# Mutating a nanobody against an ABC transporter substrate-binding protein

The target is a branched-chain amino acid ABC transporter substrate-binding protein from Bacillota, or possibly one domain of it. The site is a mostly helical surface where hydrophobic side chains lie among polar and charged ones.

Target sequence: MSIIETNKIDAMGISKDEEGLILMLADHLDWKNEPEHLTLLQDKINAYLGFIESNQHSDTYPNIVFEYYVIDVRFKYKATENCLKFFEAINTQLREFNIQVVKSED

Starting nanobody: QLQLVESGGGLVQAGGSMRLSCAASGTLGFAPIGWHRQAPGKQRELVARIVSSLTRYDDSVKGRFTISRDNTKNTVYLQMNSLKVEDTAVYYCAANVVLLLPDGVEVKDYWGQGTQVTVSS

Modelled complex:
């Protein structure tokens, strides 16, 4: 799935330590229009936060209480400096809820 | 420019209920929205905060106050139940906004003008 379908969770799984929920977000967009790309990413992350708040993961994991949540953004095209600044800003705001947004690039 | 406008304050008897509104005139993005209050002679304190749909409350108001957000109206509410005389204060709405600008990312703080809540015994 992709960032342009802002109402859907792309995938999720339980962390290796079994205490966290990993929510995966595939980002297939290039950075030619960085402001639009960051806006779409913001909207998708907001949808993921709504999923967390509403406990929709309990439909899949009904007997698990998670200690933390990770939104793992998997970029096809390497994240820009501004994307990293965006992540830093939102992570500062999300820390008190035991939620972080991370990037995956290999 | 983002503007925050509070409304809904006034006089209420102890034990009563009141709902405050904070209307935003611009894009909030990932803006945490908080309600703060300042009683006469005291420091301003955070009462409740909402980030997207996630909420946090000061211990003094847990179970009595509820913060919520209506995205269709771009408005954040503070429902205050079981009001006590010590809840008397000016209540301020504040946002810490992450701005996604053409040339970068910026964080700015915005405050409303405040609304008086007076709880009489």
């Amino acid at each position: 799935m992709s960032i342009i379908e802002t109402n859907k969770i792309d995938a999720m799984g339980i962390s290796k330590d079994e205490e966290g929920l990993i929510l995966m977000l595939a980002d297939h967009l290039d950075w030619k229009n960085e402001p639009e790309h960051l806006t779409l990413l913001q909207d998708k992350i907001n949808a993921y936060l709504g999923f967390i708040e509403s406990n929709q993961h309990s439909d899949t994991y009904p007997n698990i209480v998670f200690e933390y949540y990770v939104i793992d953004v998997r970029f096809k095209y390497k994240a820009t400096e501004n994307c990293l600044k965006f992540f830093e800003a939102i992570n500062t705001q999300l820390r008190e809820f035991n939620i972080q947004v991370v990037k995956s690039e290999d | 420019q983002l503007q925050l406008v509070e409304s809904g304050g006034g006089l209420v008897q102890a034990g009563g209920s009141m709902r405050l509104s904070c209307a935003a005139s611009g894009t909030l993005g990932f803006a945490p929205i908080g309600w703060h209050r300042q009683a006469p002679g005291k420091q301003r304190e955070l009462v409740a905060r909402i980030v997207s749909s996630l909420t946090r409350y000061d211990d003094s108001v847990k179970g009595r106050f509820t913060i919520s957000r209506d995205n269709t109206k771009n408005t954040v509410y503070l429902q205050m139940n079981s009001l006590k005389v010590e809840d008397t204060a000016v209540y301020y709405c504040a946002a810490n906004v992450v701005l996604l600008l053409p040339d970068g990312v910026e964080v700015k703080d915005y405050w409303g003008q405040g609304t008086q809540v007076t709880v009489s015994s």

All structures and binding outcomes here are computed rather than measured. Residues are numbered sequentially along each chain, not by an antibody scheme.

At the start, the binder's CDR1 sets Phe30 against target Gln42, Asn46, Leu49 and Ile90. CDR2 covers target Glu53, Glu96 and Phe97, while CDR3 reaches target Leu38, Phe86, Ala89 and Gln93. Each candidate adds a mutation to the parent sequence, meaning the best design so far.

## Leu99Tyr

How does Leu99Tyr alter the way the binder recognises the target?

Predicted recognition is essentially unchanged. Neither leucine nor tyrosine keeps a steady contact with the target from this CDR3 position, and leucine stays.

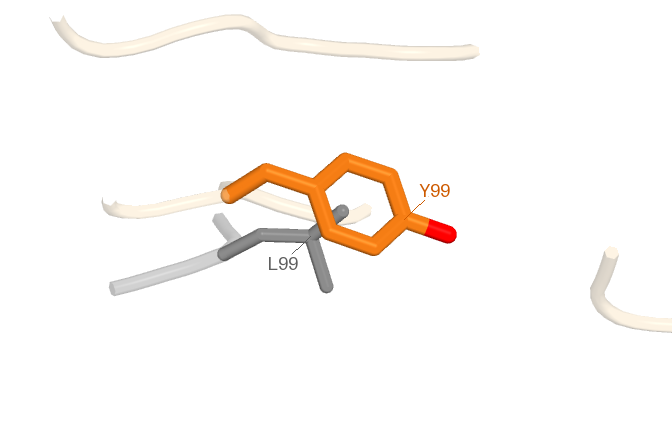
Leu99Tyr, with the old side chain gray and the new one orange; target residues, otherwise blue, are too distant to be drawn. Only one of the repeated predictions is pictured each time, with dashes for its possible hydrogen bonds; the text counts only contacts that most of the models share.

## Val98Tyr

The Val98Tyr candidate and the parent sequence bind about equally: true or false?

False; the candidate is predicted to bind worse. This CDR3 valine rests on target Ala89, whereas tyrosine leaves the complex without a reliable model. The ring may need more room than the helix surface allows.

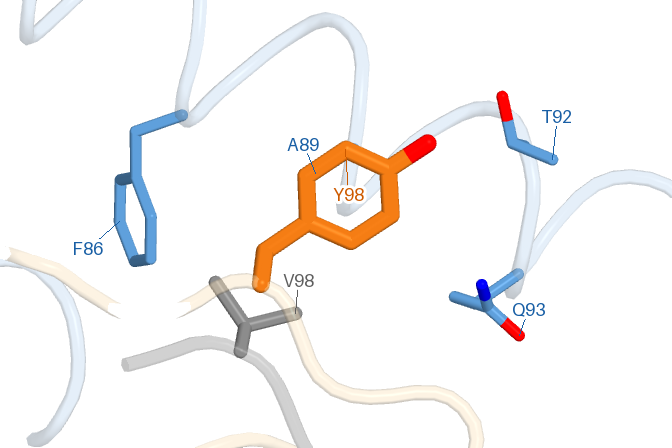
Val98Tyr beside target Phe86, Ala89, Thr92 and Gln93.

## Ser53Val

Compared with the parent sequence, does Ser53Val improve binding?

Yes, predicted binding improves, and the mutation is kept. Both side chains lie against target Glu53 from CDR2, but the neighbouring binder Ser52 now gains a hydrogen bond to target Asn46. Valine branches close to the backbone, which may steady the loop in a useful shape.

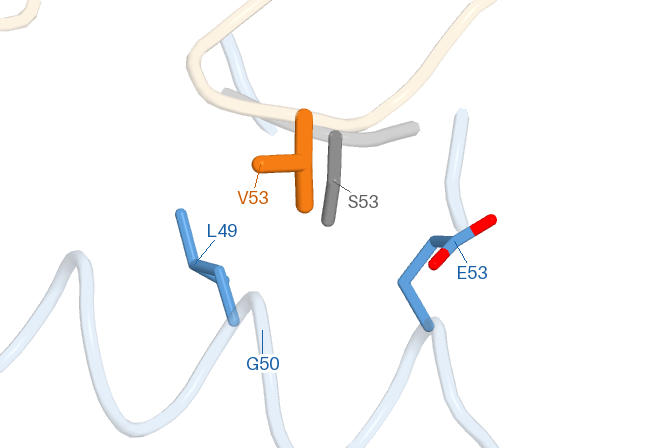
Ser53Val beside target Leu49, Gly50 and Glu53.

## Val105Trp

Is the Val105Trp candidate a better binder than the parent sequence?

No, it is predicted to be far poorer. In CDR3, Val105 nestles against target Asn82, Lys85 and Phe86. With tryptophan the binder cannot be placed with confidence, suggesting that the large ring cannot reproduce valine's fit.

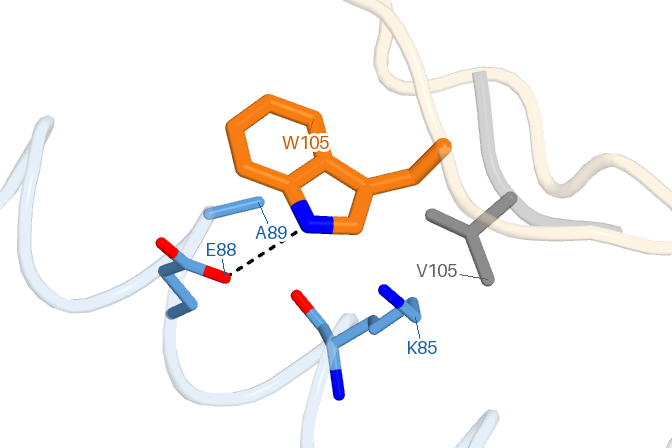
Val105Trp, with the old binder laid onto the new pose, near target Lys85, Glu88 and Ala89.

## Leu99Tyr with Val53 in place

How does Leu99Tyr alter recognition now that the parent sequence carries Ser53Val?

Predicted recognition improves, and Tyr99 is carried forward. The position still has no lasting target contact, but binder Val51 now touches target Gln93. The effect is presumably indirect, and the contacts do not explain why the same mutation was neutral before.

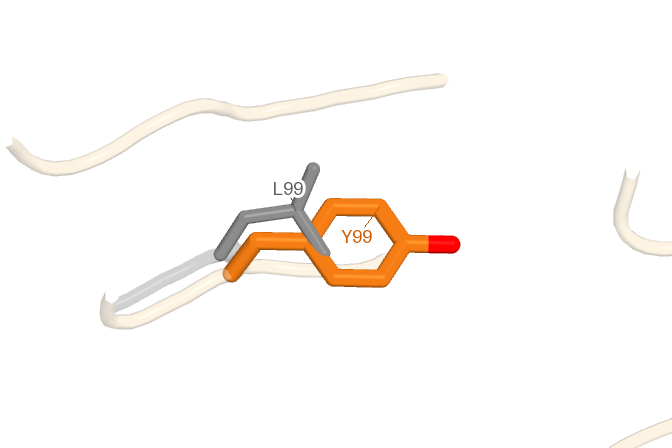
Leu99Tyr, with no target residue near enough to be drawn.

## Val105Tyr

True or false: the Val105Tyr candidate binds about as well as the parent sequence?

False; its predicted binding is far worse. Valine's contacts with target Asn82, Lys85 and Phe86 give way to an uncertain binding mode. As with tryptophan, an aromatic ring seems a poor match for this patch.

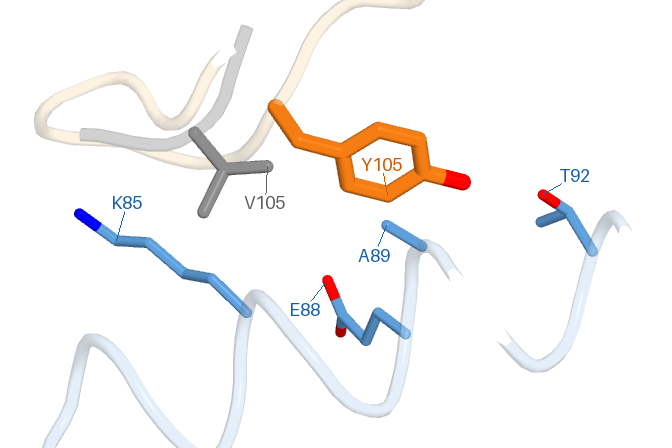
Val105Tyr, with the old binder laid onto the new pose, near target Lys85, Glu88, Ala89 and Thr92.

## Leu54Val

Could you tell me whether Leu54Val improves binding over the parent sequence?

No, predicted binding declines sharply. This CDR2 leucine lies against target Glu53 and Phe97, and the valine version yields no dependable pose. Valine is also hydrophobic but shorter, so leucine's reach and shape probably matter.

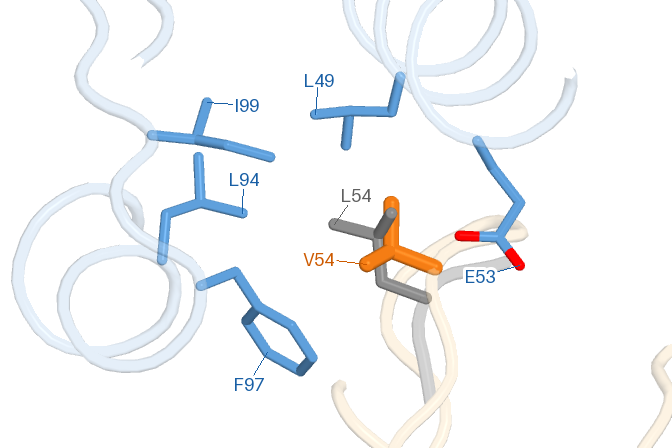
Leu54Val among target Leu49, Glu53, Leu94, Phe97 and Ile99.

## Val53Asn

Does Val53Asn make a better binder than the parent sequence?

No, it makes a much poorer one in the prediction. Asparagine still meets target Glu53, and binder Phe30 gains contacts with target Gln42, Ile45 and Leu49, but binder Val51 parts from target Gln93. The polar amide may seat CDR2 differently, and added contacts elsewhere need not mean a better design.

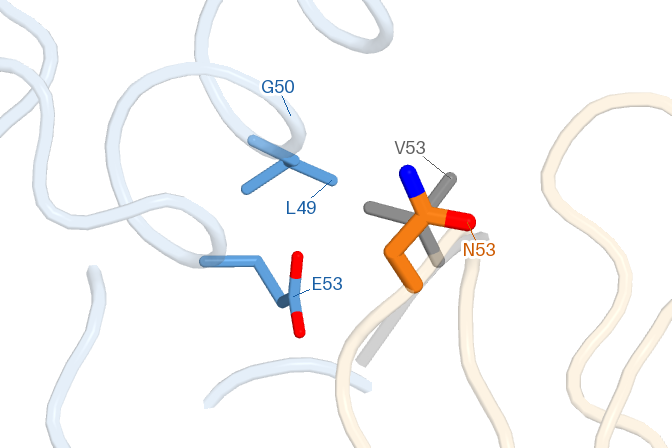
Val53Asn beside target Leu49, Gly50 and Glu53.

## Arg56Lys

What does Arg56Lys do to recognition of the target?

Modelled recognition stays about the same, so arginine remains. Either CDR2 residue hydrogen-bonds to the backbone of target Glu96 and lies along target Glu96 and Phe97. Both are long and positively charged, which plausibly suits this acidic spot.

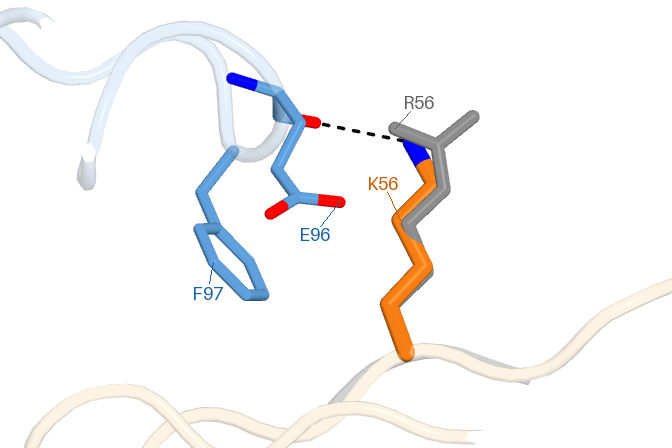
Arg56Lys beside target Glu96 and Phe97.

## Val53Asp

Is it true that the Val53Asp candidate and the parent sequence bind about equally?

No, the candidate is predicted to bind far worse. Aspartate keeps valine's contact with target Glu53 but brings a negative charge up to it, probably causing repulsion. Binder Val51 also loses target Gln93, although binder Phe30, Ser52 and Leu54 pick up contacts.

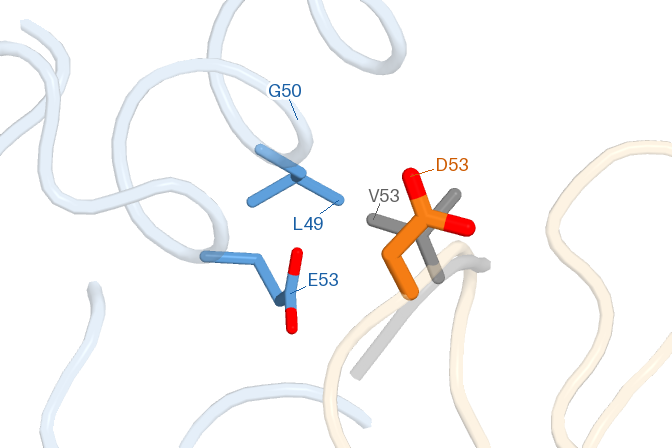
Val53Asp beside target Leu49, Gly50 and Glu53.

## Leu54Lys

Relative to the parent sequence, has Leu54Lys improved binding?

No, computed binding falls steeply. Leucine's packing against target Glu53 and Phe97 is replaced by no trustworthy arrangement. Lysine could in principle pair with the glutamate, but this result and valine's suggest a need for both hydrophobicity and leucine's shape.

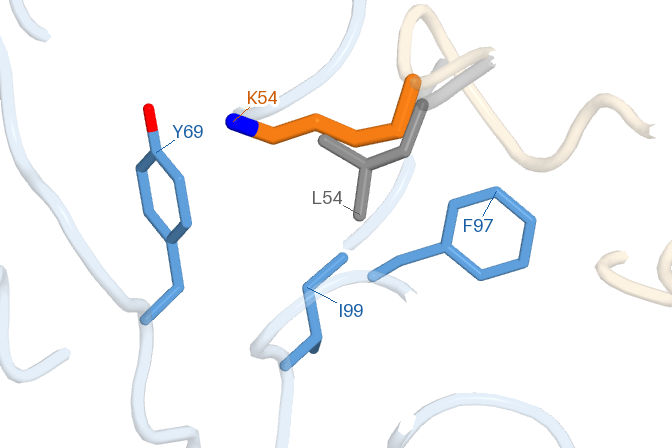
Leu54Lys, with the old binder laid onto the new pose, near target Tyr69, Phe97 and Ile99.

## Leu100Val

Would the Leu100Val candidate be a better binder than the parent sequence?

No, it is expected to be far poorer. From CDR3, leucine spans target Leu38, Gln42 and Phe86, whereas valine touches target Pro35 and Leu38. Binder Val51 also loses target Gln93. The shorter side chain apparently cannot bridge the two helices.

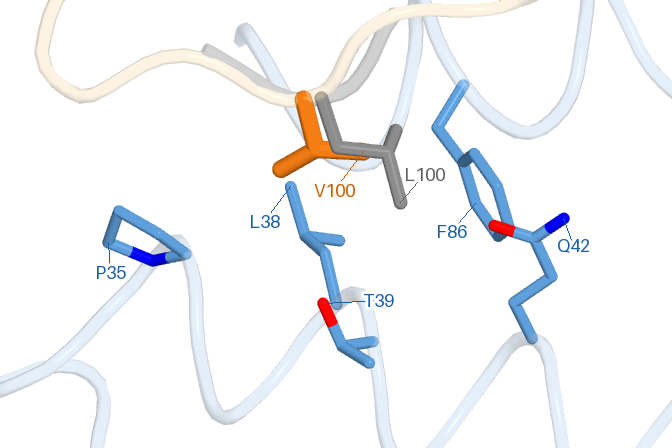
Leu100Val among target Pro35, Leu38, Thr39, Gln42 and Phe86.

## Val53Leu

How does Val53Leu change recognition of the target?

Predicted recognition worsens greatly. Contact with target Glu53 persists, but binder Ser52 loses its hydrogen bond to target Asn46, and binder Val51 leaves target Gln93. Hydrophobicity alone seems insufficient here, since leucine shares it but is longer and branches farther out.

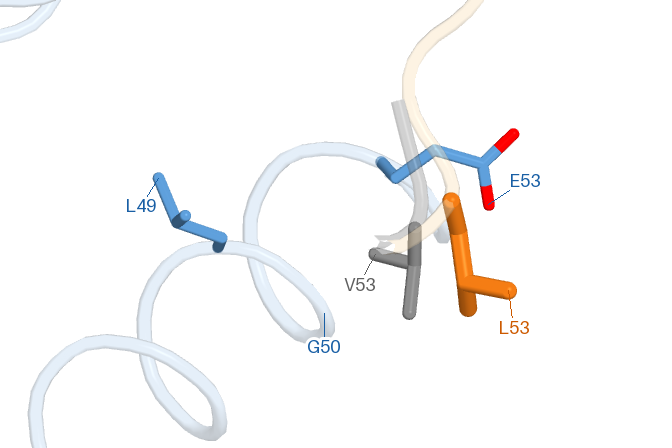
Val53Leu beside target Leu49, Gly50 and Glu53.

## Val107Thr

The Val107Thr candidate and the parent sequence bind about equally: true or false?

True, they are predicted to be on a par, and valine stays. Both residues only graze target Ala89 from CDR3. A hydroxyl in place of a methyl probably matters little at the rim of the interface.

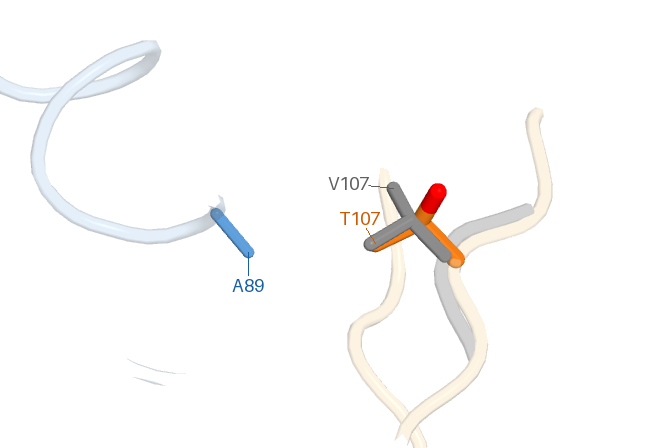
Val107Thr near target Ala89.

## Leu100Trp

Does Leu100Trp improve on the binding of the parent sequence?

No, predicted binding drops a long way. Tryptophan retains target Leu38 and Phe86 but not Gln42, and binder Val105 loses its own contact with target Phe86. Binder Phe30 and Leu54 gain contacts without making up the difference. The bulky ring may disturb how CDR3 fits around target Phe86.

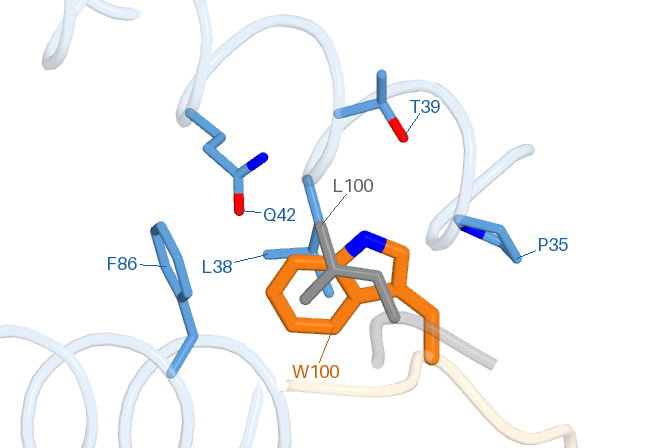
Leu100Trp among target Pro35, Leu38, Thr39, Gln42 and Phe86.

## Val53Ala

Is the Val53Ala version a better binder than the parent sequence?

No, it is modelled as much poorer. Alanine still touches target Glu53, and binder Phe30 gains target Gln42 and Leu49. At target Gln93, however, binder Val51 loses contact and binder Asn96 trades a side-chain hydrogen bond for a backbone one. Alanine may be too small to hold the loop as valine does.

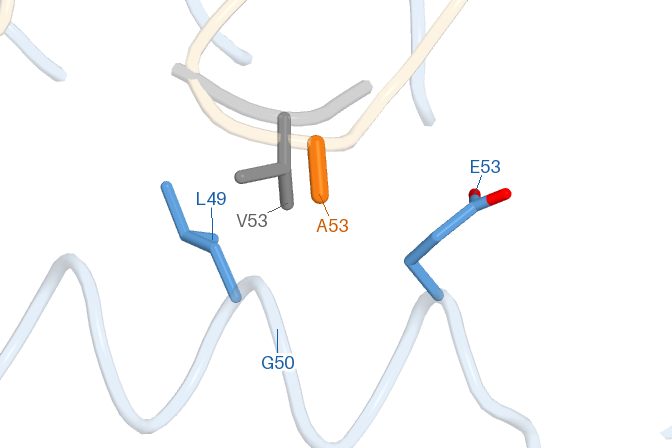
Val53Ala beside target Leu49, Gly50 and Glu53.

## Val105Ser

How does Val105Ser affect the way the binder recognises the target?

Predicted recognition becomes far worse. Where valine sits against target Asn82, Lys85 and Phe86, serine gives no convincing model of the complex. A small polar residue fares badly just as the aromatics do, so the patch appears to need compact hydrophobic bulk.

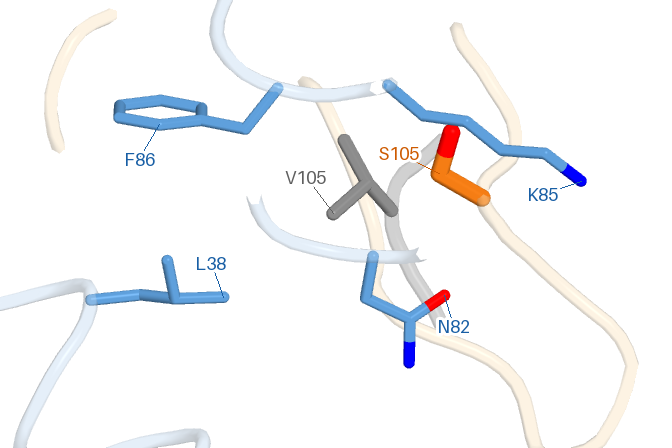
Val105Ser near target Leu38, Asn82, Lys85 and Phe86.

## Pro32Gln

True or false: Pro32Gln leaves binding about equal to that of the parent sequence?

False; the candidate is predicted to bind better, and the mutation is kept. In CDR1, glutamine preserves proline's contact with target Gln93 and adds a backbone hydrogen bond to it. Binder Phe30 also gains contacts with target Gln42, Leu49 and Ile90. Replacing proline frees a backbone NH and relaxes the loop's geometry, which may account for both changes.

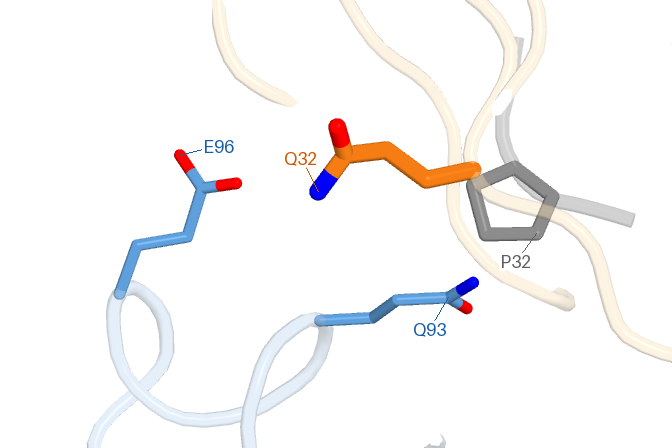
Pro32Gln beside target Gln93 and Glu96.

## Val51Ile

Compared with the parent sequence, is binding improved by Val51Ile?

No, predicted binding declines. Either CDR2 residue contacts target Gln93 and Phe97, but with isoleucine, binder Gln32 loses its backbone hydrogen bond to that glutamine. The extra carbon may nudge their shared partner out of position.

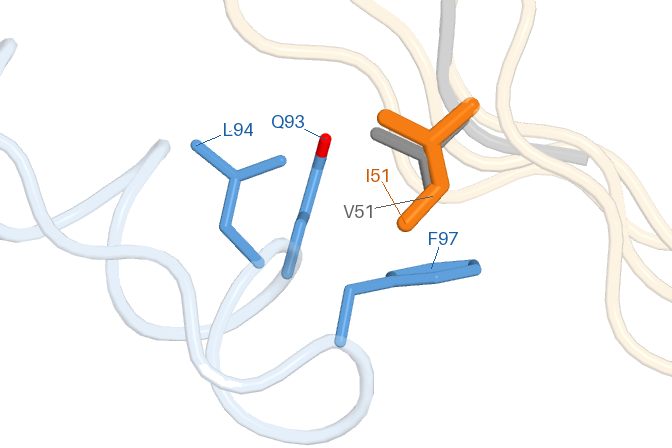
Val51Ile beside target Gln93, Leu94 and Phe97.

## Ser53Val + Leu99Tyr + Pro32Gln

The best design overall carries Ser53Val + Leu99Tyr + Pro32Gln. It is predicted to bind far better than the starting nanobody, and its interface is modelled with confidence.

Final sequence: QLQLVESGGGLVQAGGSMRLSCAASGTLGFAQIGWHRQAPGKQRELVARIVSVLTRYDDSVKGRFTISRDNTKNTVYLQMNSLKVEDTAVYYCAANVVYLLPDGVEVKDYWGQGTQVTVSS

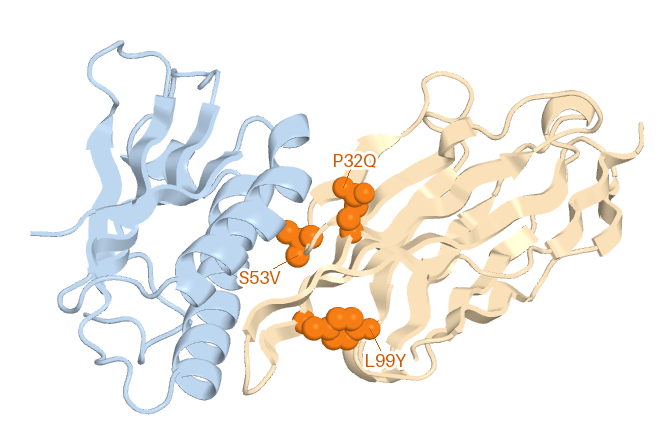
The whole final complex, with the target pale blue, the binder pale orange and the side chains from Ser53Val + Leu99Tyr + Pro32Gln as orange spheres.

What does this target want from a binder?

The predictions favor closely sized aliphatic side chains: binder Leu54 against target Phe97 and Ile99, Leu100 between target Leu38 and Phe86, and valines at 98 and 105 around target Phe86. At binder position 53, beside target Glu53, valine does better than every alternative tried. Binder Phe30, never mutated, makes broad contact across the helices.

Among polar contacts, they favor hydrogen bonds to target Gln93 from binder Gln32 and Asn96, with Val51 packed alongside, and from binder Ser52 to target Asn46. Binder Arg49 and Arg56 form salt bridges with target Glu96, and lysine does about as well at 56 when tried. Away from the core, binder position 107 tolerates threonine, and Tyr99 helps only in the candidate that already has Val53.

The predictions argue against aromatic rings at binder positions 98, 100 and 105, serine at 105, shortening Leu54 or Leu100, lysine at 54, enlarging Val51, and a negative charge next to target Glu53.